Side-chain swaps in a minibinder against PerR

The starting design is a 94-residue minibinder that lays its second and third helices against the peroxide-responsive repressor PerR from Chloroflexota. Every structure and effect on binding described here comes from computation, not experiment.

Target sequence: MPSFLEQASDAIRQSGGRMTGQRQIIVNLLESATGQLDVDDLHRLARKQDQHISLATVYRTLNVLEDAGLIQPRYQSPEHEHKYYERVGSGQVYHFTCRVCRKIIPFHSELIQELKHHLSKQLDLEVLNACVCLDGLCPECQKQQAQTDR

Starting design: MSLEDMMRMFKRLDDDTLDRLLDEFIMYAQNLPGLPKLSESQFSDVVAILGDLWKRAQNGEPIDEDMERKFEDFKRIVGEEKFKVFAELLKKKN

The predicted pose of the binder on its target:
């Protein structure tokens, strides 16, 4: 299996670009990330290694990698107010948002991967990405609602 | 500026110059007085459109309906005034 860096290099070259030192910094940050990163986080972290990295370079690198299916967008709330990125196939962390208190509860579930696989086979699809955002009532707000109903 | 003009100018730009053009455009587009700022999603879309058109210009691809649609989408997203800024910046890079 080619590494994430090798796959990213191939994708960048196929897009008409070169794997520059600045792009390699961005790719390495995505490879080493333990969680989800947004554009501003990536830009800030990349500039610690090369202060001349532009925001445009970050956007262009992310677009190439996303188009190649190497990273995927994630949203932590149903409003999709802020876009995060993670490597495809890395830890699949999704988020639940309480509608009342706005607490965000992270979770992961292999059932979402199973759903993608199942639908791919059943419908002859190539599922490239799934975004799962849940909302409802957290345990504390459920208790408060039950008390109010009394 | 027509799509034909833009593609011709894009063909002459190397990758690093495209990055500088886009960075200058992002900076100027967000600082035009009296105009709404482009959202993060709008910038992502614009960068994706322009990167694709640049790639196709580099490959010598003939203009097709998809390129025309993307060019019109770019103009619609940024608006006439910001498009004029982009056109001037692109001309300076050629």
């Amino acid at each position: 299996m080619p590494s994430f860096l090798e796959q990213a290099s191939d994708a960048i070259r196929q897009s008409g670009g070169r794997m520059t030192g600045q792009r390699q910094i961005i790719v390495n940050l995505l490879e080493s990330a333990t969680g989800q990163l947004d554009v501003d986080d990536l830009h800030r972290l990349a500039r610690k290694q090369d202060q001349h990295i532009s925001l445009a370079t970050v956007y262009r690198t992310l677009n190439v990698l996303e188009d190649a299916g190497l990273i995927q967008p994630r949203y932590q709330s149903p409003e999709h107010e802020h876009k995060y990125y993670e490597r495809v196939g890395s830890g699949q962390v999704y988020h639940f948002t309480c509608r009342v208190c706005r607490k965000i509860i992270p979770f992961h579930s292999e059932l979402i991967q199973e759903l993608k696989h199942h639908l791919s086979k059943q419908l002859d699809l190539e599922v490239l990405n799934a975004c799962v955002c849940l909302d409802g009532l957290c345990p504390e707000c459920q208790k408060q609602q039950a008390q109010t109903d009394r | 500026m027509s799509l034909e003009d833009m593609m011709r100018m894009f063909k002459r730009l190397d990758d690093d110059t495209l990055d500088r053009l886009l960075d200058e455009f992002i900076m100027y587009a967000q600082n035009l007085p009296g105009l709404p700022k482009l959202s993060e999603s709008q910038f992502s879309d614009v960068v994706a459109i322009l990167g694709d058109l640049w790639k196709r210009a580099q490959n010598g691809e003939p203009i097709d309906e998809d390129m025309e649609r993307k060019f019109e989408d770019f103009k619609r997203i940024v608006g006439e005034e910001k498009f004029k800024v982009f056109a001037e910046l692109l001309k300076k890079k050629n």

On binder helix 2, Asp15 and Asp19 form salt bridges with target Arg23 and Arg60, while Leu22 and Ile26 rest on target Arg60 and Ala56, respectively. On binder helix 3, Phe43, Ser44 and Val47 gather around target Tyr59. Each candidate is made from, and compared with, the best design so far, called the baseline. All swaps are in the binder.

1. Problem: Binder Asp23, on helix 2, rests against target Ser54. Does D23N leave the target bound more firmly than the baseline does? Solution: No, just as firmly, by prediction. Asn23 keeps the contact, suggesting that the charge is dispensable here. Binder Asp19 loses its salt bridge to target Arg23, and the baseline stays.

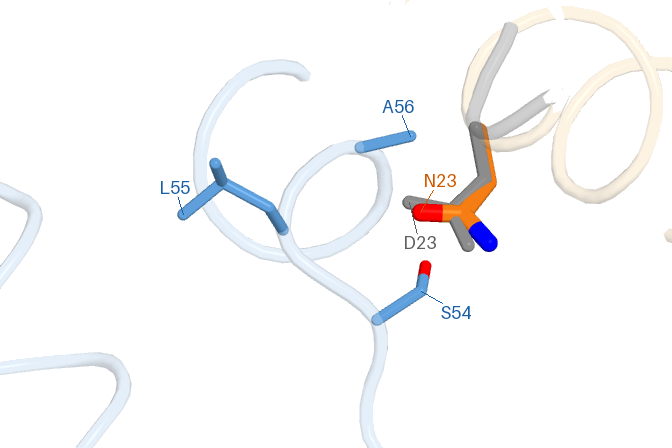
D23N beside target Ser54, Leu55 and Ala56, with the old side chain gray, the new one orange and target residues blue. Only one of the repeated predictions is pictured each time, with dashes for its possible hydrogen bonds; the text goes by what most predictions agree on, which may be fewer bonds.

2. Problem: Binder Asp15 pairs with target Arg23 and Arg60, and binder Phe43 leans on target Tyr59. Is D15E/F43I positive, negative or null for affinity? Solution: Null, as modelled, so neither swap is kept. Glu15 retains the salt bridges and Ile43 still meets Tyr59, although binder Asp19 loses some contacts. Conserving the acid and the hydrophobic surface appears sufficient.

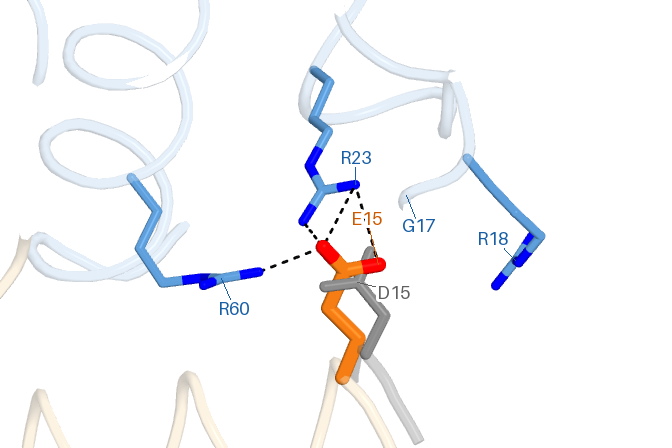
D15E near target Arg18, Arg23 and Arg60.

3. Problem: D23A trims the binder side chain that touches target Ser54. If built, would this candidate beat the baseline? Solution: Probably not; it is predicted to fall far short. No reliable bound arrangement emerges, so its contacts cannot be read. Since asparagine is tolerated, the position may need a polar group or more reach than alanine offers.

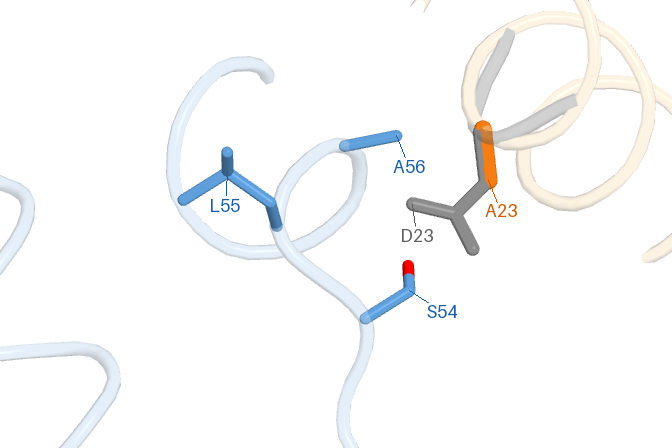
D23A laid onto the earlier design's pose, with target Ser54, Leu55 and Ala56.

4. Problem: Besides its salt bridges, binder Asp15 makes a backbone hydrogen bond to target Arg60. What is the effect of D15P on binding? Solution: Negative, and the predicted loss is large. The candidate cannot be placed on the target with confidence. Proline removes the acid and constrains the backbone of helix 2, and either could be responsible.

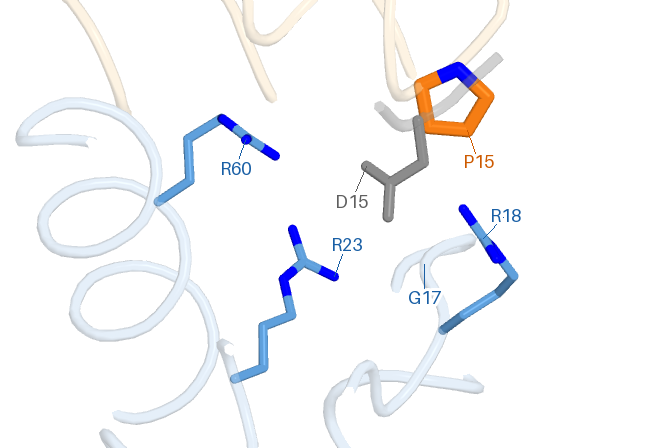
D15P with target Arg18, Arg23 and Arg60.

5. Problem: Binder Glu40, on helix 3, lies close to the target's Asp40. Which bin does E40S belong in: stronger binder, weaker binder or no change? Solution: Stronger binder, by prediction, and it becomes the baseline. Ser40 hydrogen-bonds to the backbone of target Lys83, and removing the repulsion between neighboring acids probably helps. Elsewhere, binder Ile26 reaches target Leu55, binder Ser41 meets target Glu81, and binder Asp19 trades its bridge with target Arg23 for a bond to the target's Thr57 backbone.

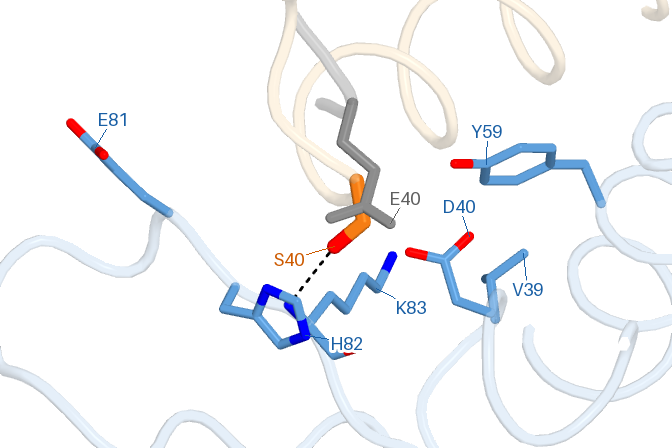
E40S among target Asp40, Glu81, His82 and Lys83.

6. Problem: Binder Phe43, on helix 3, sits against target Tyr59. Does F43A leave binding unchanged? Solution: No, predicted binding goes down. Ala43 still touches the tyrosine, but a methyl group presumably covers too little of its ring. The binder also loses the contacts from Asp19 to the target's Thr57 backbone and from Ile26 to target Leu55. Phe43 stays.

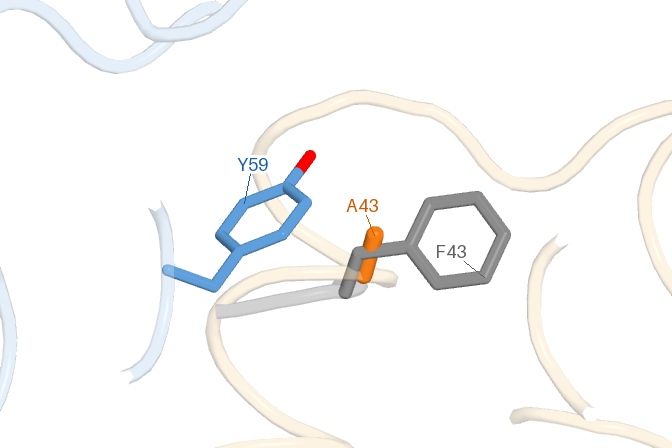
F43A beside target Tyr59.

7. Problem: Binder Gln30, on helix 2, has no lasting contact with the target. Would Q30R hold the target more firmly than the baseline does? Solution: Yes, more firmly in the model, and the swap is carried forward. Arg30 forms a salt bridge with target Asp40 and lies along target Leu55. Its charged tip and long stem plausibly suit this acid beside a hydrophobic patch, outweighing contacts lost at binder Asp15 and Ser41.

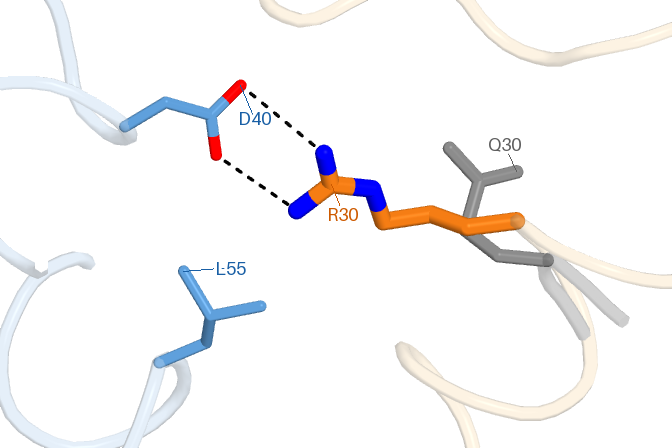
Q30R with target Asp40 and Leu55.

8. Problem: Binder Asp15 now pairs with target Arg60, and binder Ser40 bonds to the target backbone at Glu81 and Lys83. How does D15E/S40Q rate for affinity: positive, negative or null? Solution: Negative, as computed. Glu15 adds a bridge to target Arg23, and Gln40 presses on target Val39, His82 and Lys83, but binder Asp19 loses hydrogen bonds and Ile26 leaves target Ala56. The longer side chains may displace helix 2, though neither can be blamed alone.

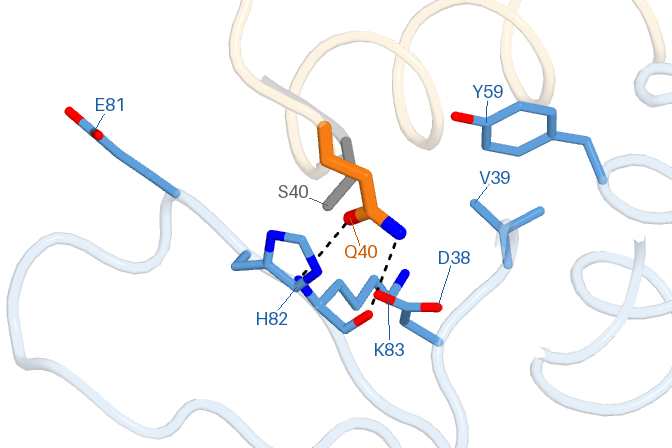
S40Q among target Val39, Glu81, His82 and Lys83.

9. Problem: Binder Arg30 engages target Asp40 and Leu55, while binder Phe43 covers target Tyr59. Assuming R30K/F43T were built, would it outbind the baseline? Solution: Probably not; they are predicted to be even, and the baseline stands. Lys30 loses the salt bridge and only grazes Leu55, while Thr43 stays on Tyr59. New contacts may compensate, from binder Asp15 to target Arg23 and from binder Ser41 to target His80 and Glu81.

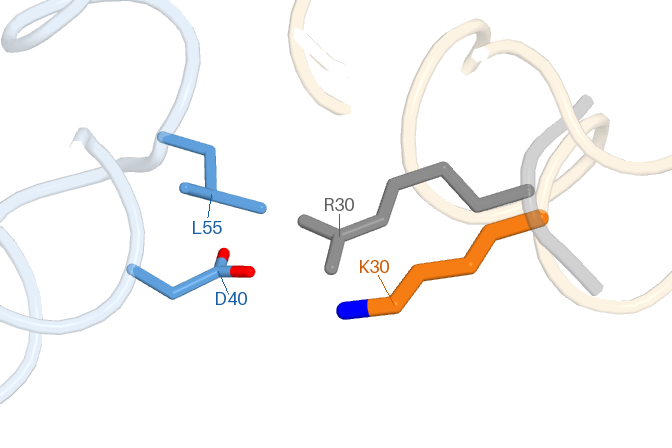
R30K with target Asp40 and Leu55.

10. Problem: On binder helix 2, Leu18 just brushes target Arg60, and Met27 does the same with target Leu55. What does L18F/M27F do to binding? Solution: Neutral is the prediction, so the swaps are dropped. Phe18 settles against Arg60, but Phe27 finds no stable partner and binder Arg30 comes off Leu55. The gain and losses may cancel.

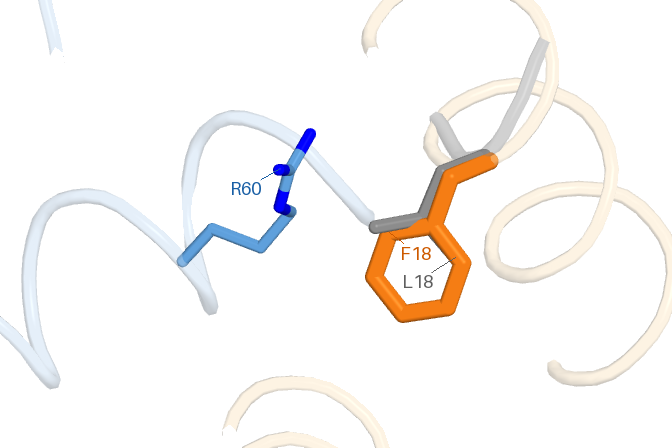
L18F beside target Arg60.

11. Problem: Binder Asp23 touches target Ser54 and now bonds to the target's Leu55 backbone, while binder Gly51, on helix 3, makes no consistent contact. Does D23N/G51E sort as stronger binder, weaker binder or no change? Solution: Stronger binder, as modelled, and both swaps enter the baseline. Asn23 keeps the same contacts, while Glu51 lies against target Arg60 and forms a salt bridge with it. Because D23N alone is neutral in the starting design, this new pairing is the likelier source of the gain.

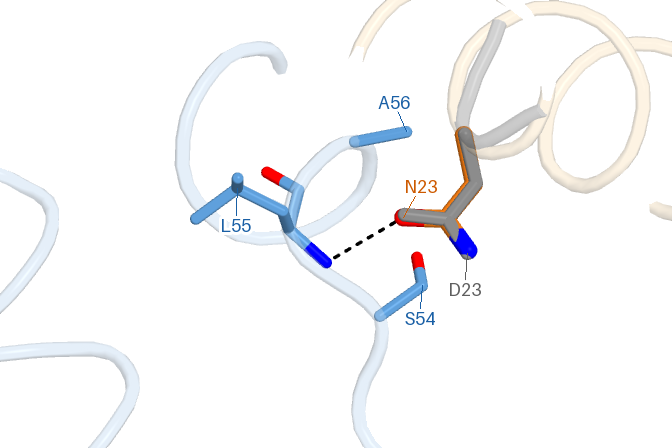
D23N with target Ser54, Leu55 and Ala56.

12. Problem: Binder Leu22 rests on target Arg60, and binder Ile26 on target Ala56 and Tyr59. Is binding the same after L22Q/I26L? Solution: No, computed binding drops. Leu26 keeps its partners and adds target Leu55, but Gln22 only skims Ala56 and Arg60, and binder Glu51 loses its packing against that arginine. Poorer hydrophobic support for Arg60 is a plausible cause, although the swaps are not tested separately.

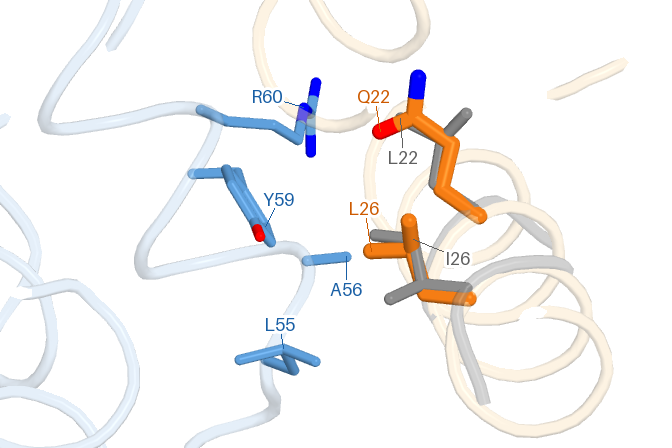
L22Q/I26L with target Leu55, Ala56, Tyr59 and Arg60.

13. Problem: Binder Phe43 contacts target Tyr59, and binder Glu51 pairs with target Arg60. Do you expect F43R/E51W to grip the target more firmly than the baseline? Solution: No, the predicted grip is much less firm. Arg43 bridges to target Asp40 and hydrogen-bonds to Tyr59, while Trp51 lies on target Arg60 and Val64 without the former salt bridge. Binder Leu22, Ile26 and Ser44 all lose contacts, so the pair may unsettle the surrounding fit.

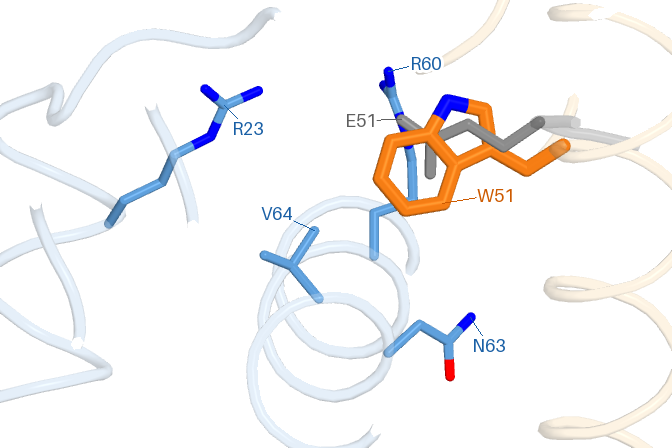
E51W near target Arg23, Arg60, Asn63 and Val64.

14. Problem: Binder Asp19 hydrogen-bonds to target Ser54 and Thr57 and pairs with target Arg60. Would you rate D19E positive, negative or null for affinity? Solution: Null, by prediction, and Asp19 stays. Glu19 gives up the bonds to Ser54 and the Thr57 backbone, but still bonds to that threonine, packs against it and keeps the salt bridge. Charge seems to matter more here than exact length.

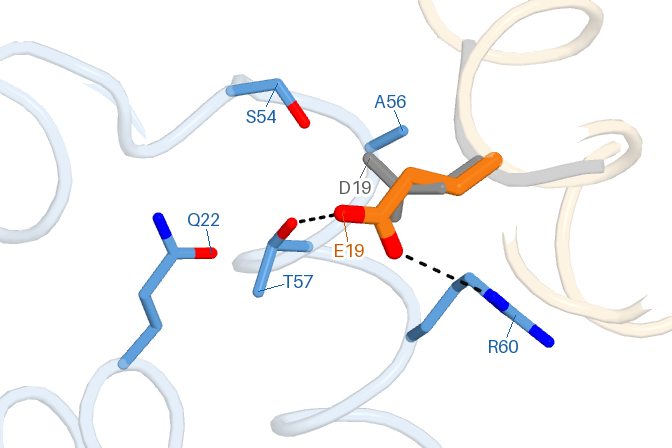
D19E among target Ser54, Thr57 and Arg60.

15. Problem: Binder Ser44, on helix 3, touches target Tyr59 and hydrogen-bonds to target Asn63 and Lys83. Would an S44D candidate beat the baseline at binding? Solution: Probably not; it is expected to fall short. Asp44 gains a salt bridge to Lys83 and a hydrogen bond to target Tyr85, but loses Asn63 and sits near target Glu66. The lost bonds and charge repulsion likely outweigh the gains.

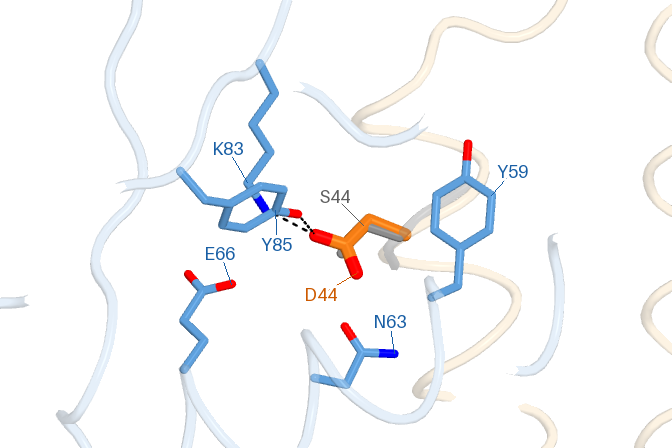
S44D among target Tyr59, Asn63, Glu66, Lys83 and Tyr85.

16. Problem: Binder Leu35 and Asp64 sit in loops, with no persistent target contact. What verdict describes the effect of L35E/D64N on binding? Solution: Neutral, as computed, and the baseline is retained. Neither new side chain engages the target, which probably explains the result. An added contact between binder Ser41 and target Lys83 brings no evident benefit.

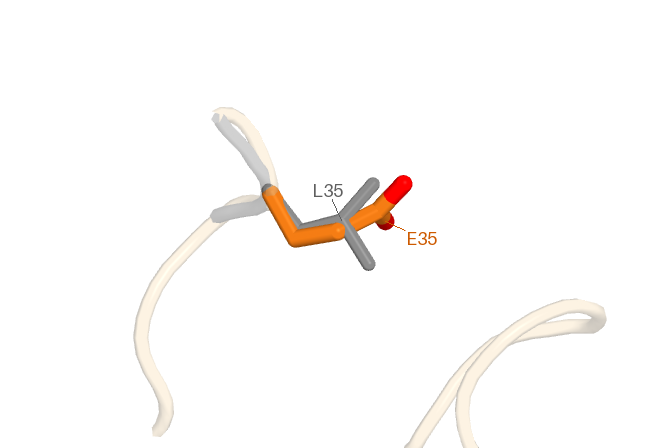
L35E, with no target residue close enough to draw.

17. Problem: Binder Leu22, on helix 2, lies against target Arg60. Where does L22W fall: stronger binder, weaker binder or no change? Solution: Weaker binder, by a wide predicted margin. Trp22 touches target Ala56 and Arg60, while binder Ser44 shifts its packing from target Tyr59 to Lys83. The bulky ring may alter how the helices sit, but the contacts alone do not explain so large a loss.

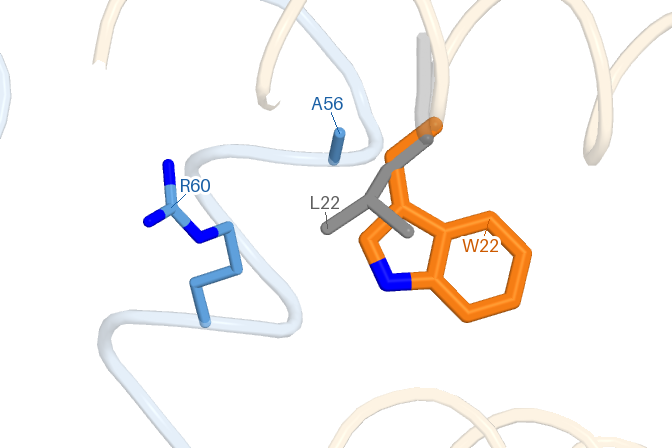
L22W beside target Ala56 and Arg60.

18. Problem: Binder Asp19 links to target Ser54, Thr57 and Arg60, and binder Arg30 to target Asp40 and Leu55. Does D19I/R30Y leave binding unchanged? Solution: No, predicted binding falls sharply, and there is no trustworthy pose to inspect. Neither new side chain can form a salt bridge, so helix 2 may lose its anchoring. Each swap's share is unknown.

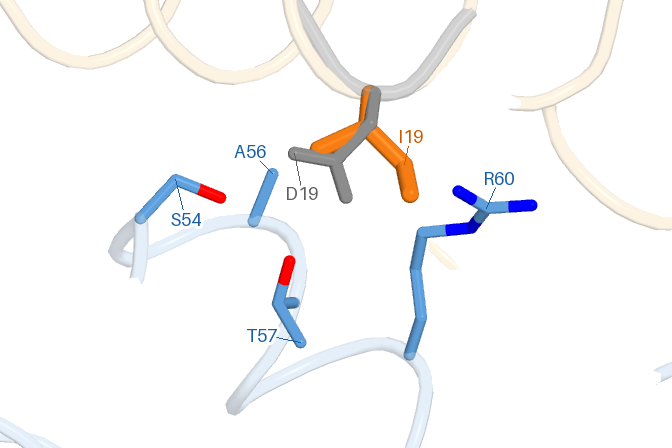
D19I laid onto the earlier design's pose, with target Ser54, Ala56, Thr57 and Arg60.

The best design overall is candidate 11, which carries D23N/Q30R/E40S/G51E. It has a confidently modelled interface and is predicted to bind far better than the starting design.

Final design: MSLEDMMRMFKRLDDDTLDRLLNEFIMYARNLPGLPKLSSSQFSDVVAILEDLWKRAQNGEPIDEDMERKFEDFKRIVGEEKFKVFAELLKKKN

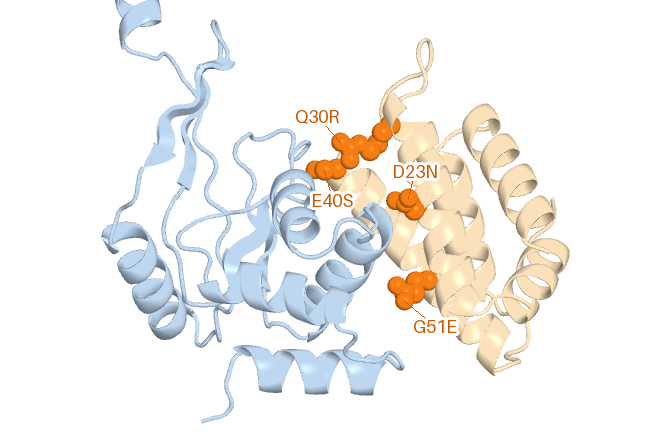
The final complex, with the target pale blue, the binder pale orange and side chains that differ from the start as orange spheres.

Against this target, the predictions favor surrounding target Arg60 with acids at binder positions 15, 19 and 51, supported by the moderately sized hydrophobic side chains of binder Leu22 and Val47. Along binder helix 2, they favor Asp or Asn at 23 for target Ser54 and the Leu55 backbone, an aliphatic residue at 26 for target Ala56 and Tyr59, and Arg at 30 facing target Asp40. On binder helix 3, small uncharged serines suit position 40, which bonds to the target backbone at Glu81 and Lys83, and position 44, which bonds to target Asn63 and Lys83. Binder position 43 appears to need an uncharged side chain larger than alanine against target Tyr59: Phe serves, and Ile and Thr are tolerated in paired swaps.

The predictions disfavor acids at binder positions 40 and 44, near the target's own acids, as well as proline at 15, tryptophan at 22 and alanine at 23 or 43. They also disfavor D15E/S40Q, L22Q/I26L, F43R/E51W and D19I/R30Y as pairs. A new salt bridge or extra packing can accompany weaker predicted binding, so each added contact should be weighed against what its neighbors lose.